Designing an antibody Fv against RNA polymerase subunit sigma-70

The target is RNA polymerase subunit sigma-70 from Bacteroidales: MDENFDFEQIFKAYYTQLYCFAKQMIIDEQECHDIVCEAYEDVWRNISTIRKETVKAYLYACVRNKSINRLRHRNTHRQYLEYCKKMTDPYAHNDELNERLERERLINEAVETMKPPIGDVLRACFIDGKKYAEIAQEMGISLSLVKKYMVKAMANIRENIQKRLKS

The starting Fv, with its heavy (HC) and light (LC) chains each numbered sequentially: VH: EVQLQESGPGLVKPSETLSLTCTVSGFSLTSYQVSWVRQPPGKGLEWLGVMFVSGSAAYNSVFKSRLTISKDNSKNQVSLKLSSVTAADTAVYYCARSGLFRLVLDYWGQGTLVTVSS VL: DIVLTQSPDSLAVSLGERATINCRASESLYKFDINFLHWFQQKPGQPPKLLIYRASKRASGIPDRFSGSGSRTDFTLTISSLQAEDVAVYYCHQDLPNPQTFGGGTKVEIK

The two are predicted to dock like this:
Amino acid sequence: MDENFDFEQIFKAYYTQLYCFAKQMIIDEQECHDIVCEAYEDVWRNISTIRKETVKAYLYACVRNKSINRLRHRNTHRQYLEYCKKMTDPYAHNDELNERLERERLINEAVETMKPPIGDVLRACFIDGKKYAEIAQEMGISLSLVKKYMVKAMANIRENIQKRLKS
Amino acid sequence: EVQLQESGPGLVKPSETLSLTCTVSGFSLTSYQVSWVRQPPGKGLEWLGVMFVSGSAAYNSVFKSRLTISKDNSKNQVSLKLSSVTAADTAVYYCARSGLFRLVLDYWGQGTLVTVSS
Amino acid sequence: DIVLTQSPDSLAVSLGERATINCRASESLYKFDINFLHWFQQKPGQPPKLLIYRASKRASGIPDRFSGSGSRTDFTLTISSLQAEDVAVYYCHQDLPNPQTFGGGTKVEIK
């Protein structure tokens, strides 16, 4: 990386992706913000041992583990908790390219089950990495409506997960 | 405009607890971290600890047993408590912020002198 | 803990001349292609003020005469043409791991 490398810009870009990743498991927006912030704090606590090549994976692992811990502490249904563990298993995404392609595949599959514009909001957040305010501006809808669509999208994903666990 | 302001008693008796408050404006404690740094008269700077965005804290191990940092996001305040103080704790105390993505202490308060004396 | 050793402890420089301050870290501060070493200026009765961050980048509003260089364990702050208002104590600072630490300071005076 040359001298023009901006550490802050790279970590800021990861923030949106990590936030959307947390939203796969956690409904509350403030809780997702807190989880992502805690993951960055863990990076800083352990920065001497973290490598540039693995920091993104490290952040995702932190967000995953913190999200699962939050769900466990609130006595979340065991089948849902176990599905979240399997869905976000880092061994299923050892290659960064394969990890991104698999995540996009799962999101596109979920979008197929949703009515527009709910699926469009989900794709914009998880695939395009956009913030809710950006999605609201681009789609010409209020921020609160974007939030409501995300809640519906996540509820639909959870329901589909529950159905798969029964089969 | 970004501002930090330290406040608290200027005189504290030995063995008691030093309590300070950093009041911030121009930024949110939900997006920025605040560190406490002190400077004994005529001496260098000592980093005491940081209040993270999440509400957890990290402490310099030298002070960890006596030091508590907390915050109230709604009041824009970060608090410092240092227990069992001695004359060695006499110093100017500063709060300073750093970003979640940019760690450097870019803005500092004016500092407040705390004297530990009988 | 990472120890930062500054040299010299003090220096006197004629107005308009170059001042050079060194900082050596006990461990490398290089991570993610960045050096986590920063420079602060502290004038009497004032809080520290950020001059240089990430070894070589000037903070907003800092004059061109201030520059930083170095990498890993050896860093230098240079004031190319010392002005009267540059009389201060200069500290290097690292924030790679906690605890964050400061150098012992270098006092710069007009000769």

All structures and outcomes here are computed predictions, unconfirmed by experiment.

Round 1. Problem: Will HC S54A + HC F101N + LC F36I let the binder engage the target more strongly? Solution: No, far less strongly, by prediction. In the starting design, HC S54 hydrogen-bonds to target E41, HC F101 nestles among target E8, F11, K12, Y15 and Y40, and LC F36 meets target F7. The variant cannot be placed reliably. Losing aromatic packing is a plausible cause, though no single mutation can be blamed.

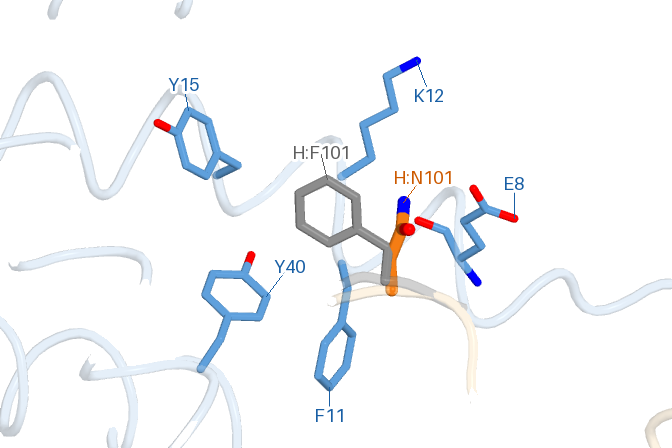
HC F101N is overlaid on the earlier pose, with the old side chain gray, the new one orange, and target E8, F11, K12, Y15 and Y40 blue. Throughout, dashed lines are the polar contacts of just the one model drawn; a bond that most other predictions lack is treated as absent in the text.

Round 2. Problem: Is HC S54G + LC K31F enhancing, neutral or detrimental for affinity? Solution: Strongly detrimental, as modelled. No dependable pose emerges. Glycine lacks the hydroxyl that reaches target E41, and phenylalanine cannot reproduce lysine's hydrogen bonds to the backbone of target I47, S48 and I50, so lost polar anchors may be responsible.

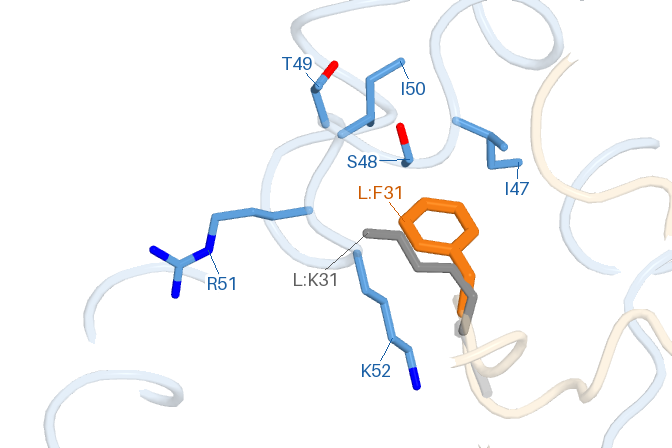
LC K31F is shown beside target I47 through K52.

Round 3. Problem: Would ordering HC L100M + LC K31N give me a better binder? Solution: Yes, a better predicted binder, and it becomes the running best. LC N31 keeps the backbone bonds to target I47 and I50, while HC M100 retains only target C37. Elsewhere, HC S56 and A57 gain hydrogen bonds to target E41 and R45, respectively, as HC T30 and V53 lose theirs. This mixed exchange does not clearly explain the gain.

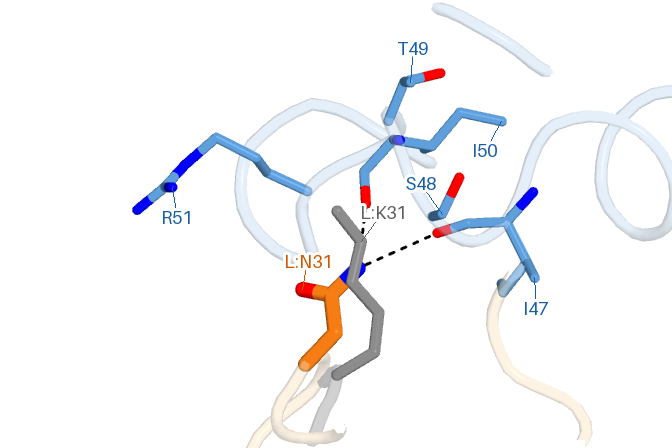
LC K31N is shown beside target I47 through R51.

Round 4. Problem: What is the net effect of adding HC S56R + HC R102N to the running best? Solution: Essentially no net effect on predicted binding, so neither is kept. HC R56 forms salt bridges with target E41 and D42 but also approaches the positive target R45 and K66, which may cancel the benefit. HC N102 stays against target E8 and hydrogen-bonds to it.

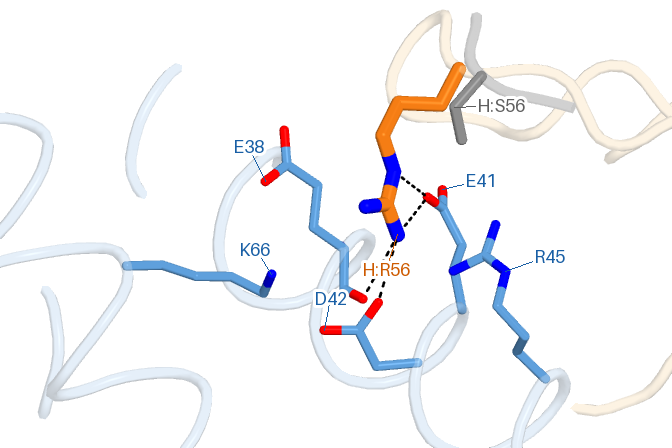
HC S56R appears with target E38, E41, D42, R45 and K66.

Round 5. Problem: Will HC A57I + HC M100R + LC F36Y make the binder hold the target more strongly? Solution: No, the predicted hold is far weaker. HC 57 loses its backbone bond to target R45, HC 100 its packing against target C37, and LC 36 its contact with target F7. Arginine may suit that nonpolar spot poorly, but all three losses could contribute.

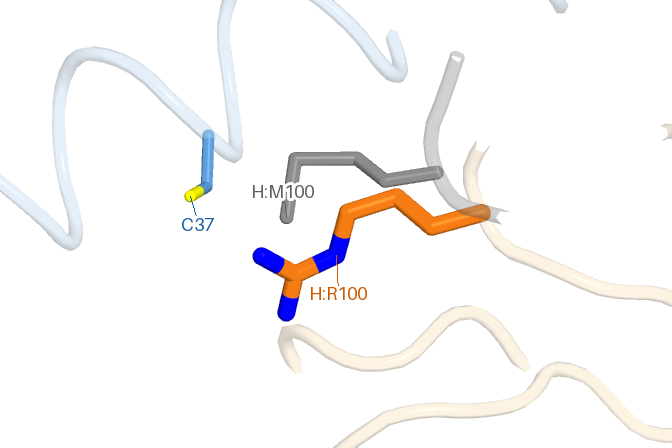
HC M100R appears with target C37.

Round 6. Problem: How should LC F36I + LC N98D be classified: enhancing, neutral or detrimental? Solution: Strongly detrimental to computed affinity. Isoleucine gives up the ring's contact with target F7, while LC 98 only grazes the target in either form. LC N31 and HC A57 also lose their hydrogen bonds, suggesting a disturbance beyond the mutated sites.

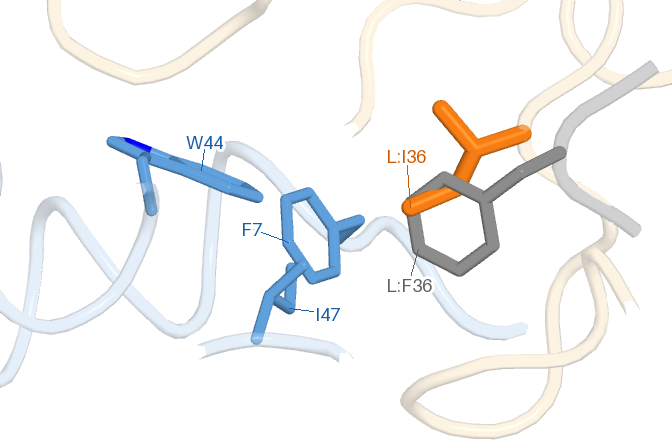
LC F36I is drawn with target F7, W44 and I47.

Round 7. Problem: Would HC F52W + HC L103V + LC N31F give me a better binder than I have now? Solution: No, a far worse one is predicted. Both HC positions stop packing against target W44. LC F31 touches target F7, I47 and I50 but forfeits asparagine's backbone bonds, and the added nonpolar contact apparently cannot offset these losses.

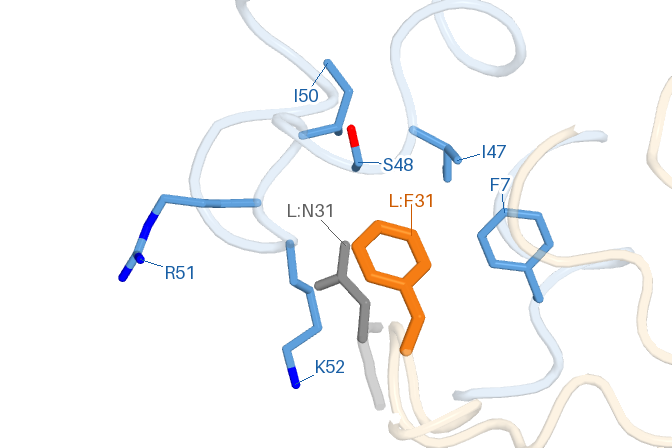
LC N31F is drawn with target residues including F7, I47 and I50.

Round 8. Problem: What is the net effect of HC F52Y + LC F32I? Solution: A net loss in predicted binding. HC Y52 keeps target E41 and R45 but loses target W44. LC I32 no longer reaches target I47 or V55, so it probably fills this hydrophobic pocket less completely than phenylalanine.

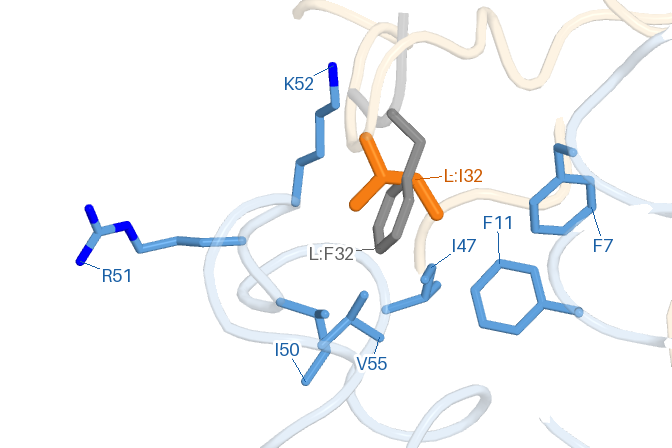
LC F32I is shown among target F7, F11, I47, I50, R51, K52 and V55.

Round 9. Problem: Will HC F52R + LC L96R let the binder engage more strongly? Solution: No, modelled engagement is far weaker. The original side chains lie against target E41, W44 and R45, and target I47 and S48, respectively. Positive charges may disrupt that packing, but there is no trustworthy pose to check.

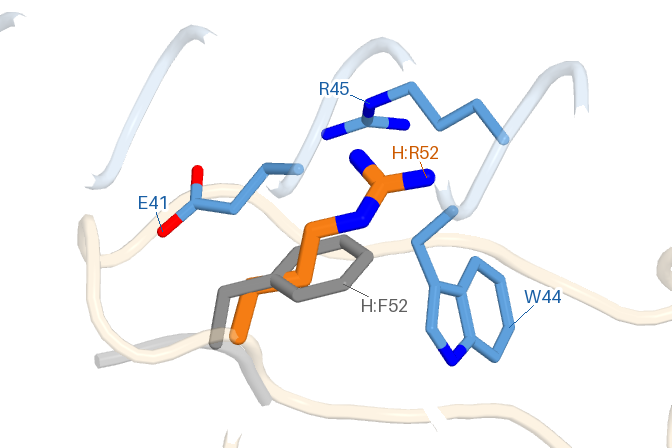
HC F52R is overlaid on the earlier pose beside target E41, W44 and R45.

Round 10. Problem: Is HC S54V + HC F101L + LC F32V enhancing, neutral or detrimental? Solution: Strongly detrimental to predicted affinity. The mutations remove a hydroxyl bonded to target E41 and two rings with broad contacts. The variant's placement is uncertain, but smaller aliphatic groups plausibly leave both aromatic sites underfilled.

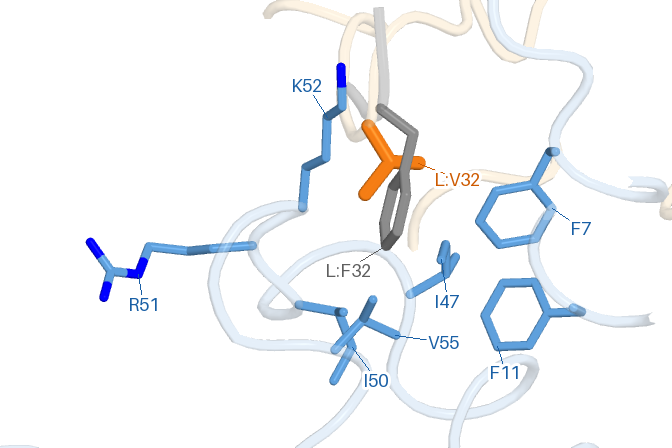
LC F32V appears with target residues including F7, I47, I50 and V55.

Round 11. Problem: Would ordering HC A58I + LC F36W give me a better binder? Solution: No, a roughly equivalent one is expected, and the running best stands. HC I58 rests against target R45, which alanine hardly reaches, and LC W36 preserves contact with target F7. LC R54 loses its salt bridge to target D6, perhaps offsetting the new packing.

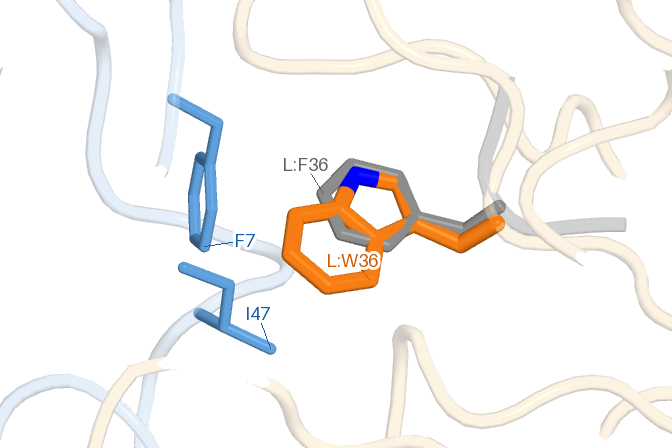
LC F36W appears with target F7 and I47.

Round 12. Problem: What happens to binding when the running best takes on LC N31Y + LC L96Q? Solution: A net loss is predicted. Tyrosine leans on target I47 and S48 instead of bonding to the target backbone, while glutamine largely gives up leucine's contacts with those two residues. Each site seems to receive the chemistry better suited to the other.

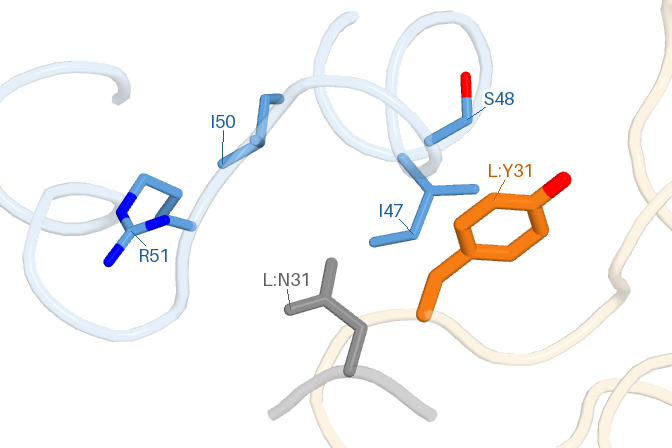
LC N31Y is drawn with target I47, S48, I50 and R51.

Round 13. Problem: Will HC A58L + HC L103M let the binder engage the target more strongly? Solution: Yes, more strongly by prediction, and both are carried forward. HC L58 adds packing against target R45, while HC M103 keeps target W44 and releases target F7. The other contact changes match those of round 11, so contacts alone do not explain why this pair fares better.

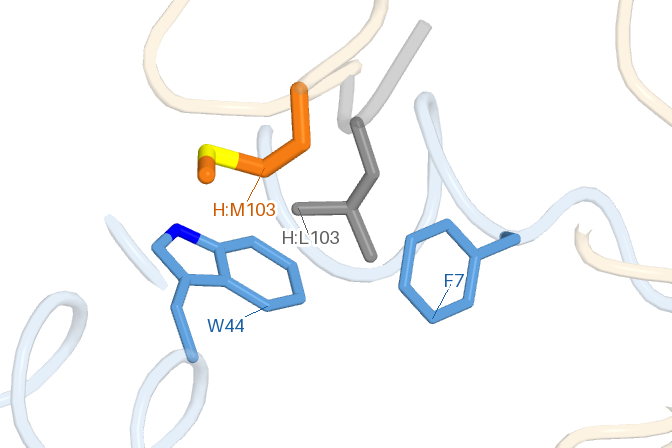
HC L103M is drawn with target F7 and W44.

Round 14. Problem: Is HC Q33F + HC V53R + HC M103P enhancing, neutral or detrimental? Solution: Enhancing for computed affinity, making this the running best. Where glutamine only brushes target W44, HC F33 packs against it and target E41. HC R53 keeps valine's contacts and adds a salt bridge to target D34, while HC P103 stays on target W44. The new packing and charge pairing may both help, though neither is tested alone.

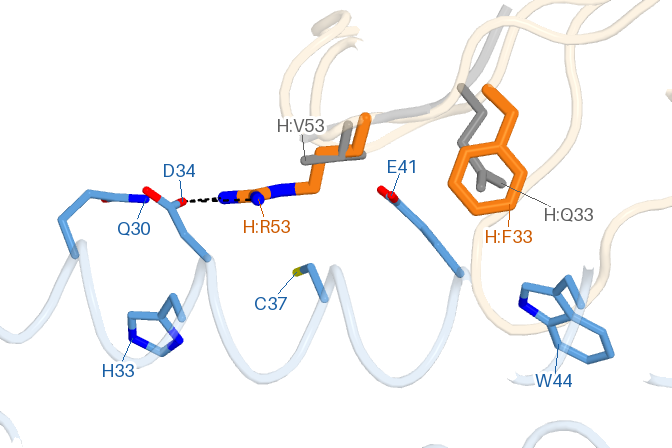
HC V53R and HC Q33F are shown with target Q30, H33, D34, C37, E41 and W44.

Round 15. Problem: Would HC F52S + HC S56A give me a better binder than I have now? Solution: No, a far worse predicted binder. HC S52 trades the ring's packing against target E41 and R45 for a hydrogen bond to E41. HC 56 and 57 both lose their bonds to target R45, suggesting that releasing this arginine is costly.

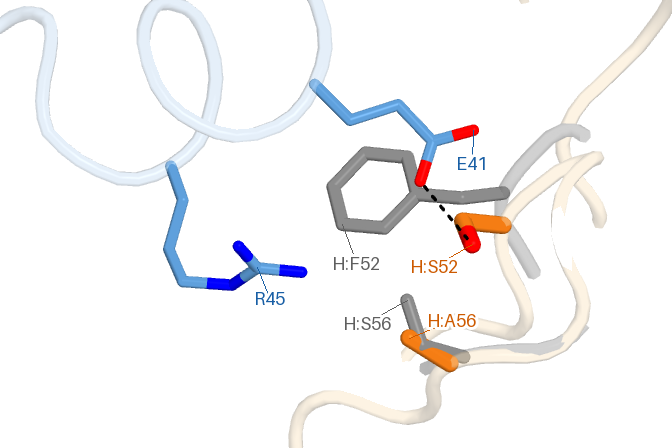
HC F52S and HC S56A are shown with target E41 and R45.

The best design overall comes from round 14 and carries HC Q33F + HC V53R + HC A58L + HC L100M + HC L103P + LC K31N. It is predicted to bind far better than the start, with moderate confidence in the modelled interface.

Its sequence is: VH: EVQLQESGPGLVKPSETLSLTCTVSGFSLTSYFVSWVRQPPGKGLEWLGVMFRSGSALYNSVFKSRLTISKDNSKNQVSLKLSSVTAADTAVYYCARSGMFRPVLDYWGQGTLVTVSS VL: DIVLTQSPDSLAVSLGERATINCRASESLYNFDINFLHWFQQKPGQPPKLLIYRASKRASGIPDRFSGSGSRTDFTLTISSLQAEDVAVYYCHQDLPNPQTFGGGTKVEIK

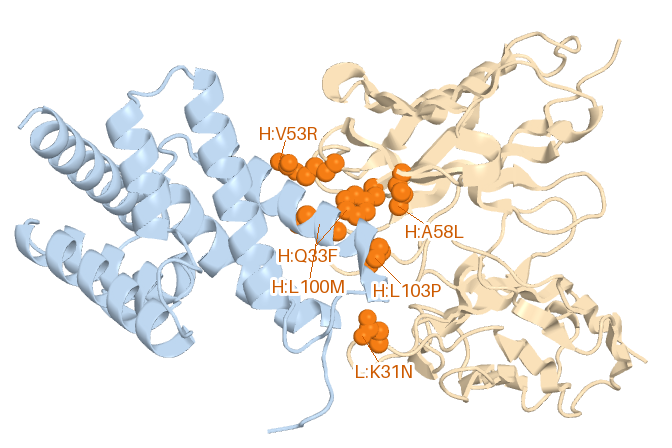
The whole final complex shows the target in pale blue, the binder in pale orange, and side chains that differ from the start as orange spheres.

For this target, the predictions favor aromatic packing supported by well-placed polar groups. Phenylalanine suits HC 101 against target F11, Y15 and Y40, LC 32 in the pocket around target F7, I47 and V55, and HC 33 and 52 along the helix bearing target E41, W44 and R45. At LC 36, phenylalanine or tryptophan maintains contact with target F7. Nonpolar HC M100, HC P103 and LC L96 complete the packing.

The favored polar groups are serines at HC 54 and 56 for target E41 and R45, and asparagine at LC 31 for the backbone of target I47 and I50. Charge pairs join HC R53 to target D34 and LC D33 to target K52.

The predictions disfavor shrinking the key rings, replacing HC F52 even with another aromatic, putting a ring at LC 31, removing the HC S54 hydroxyl, and introducing arginine at HC 100 or LC 96. Because every round combines mutations, these single-position preferences remain inferences.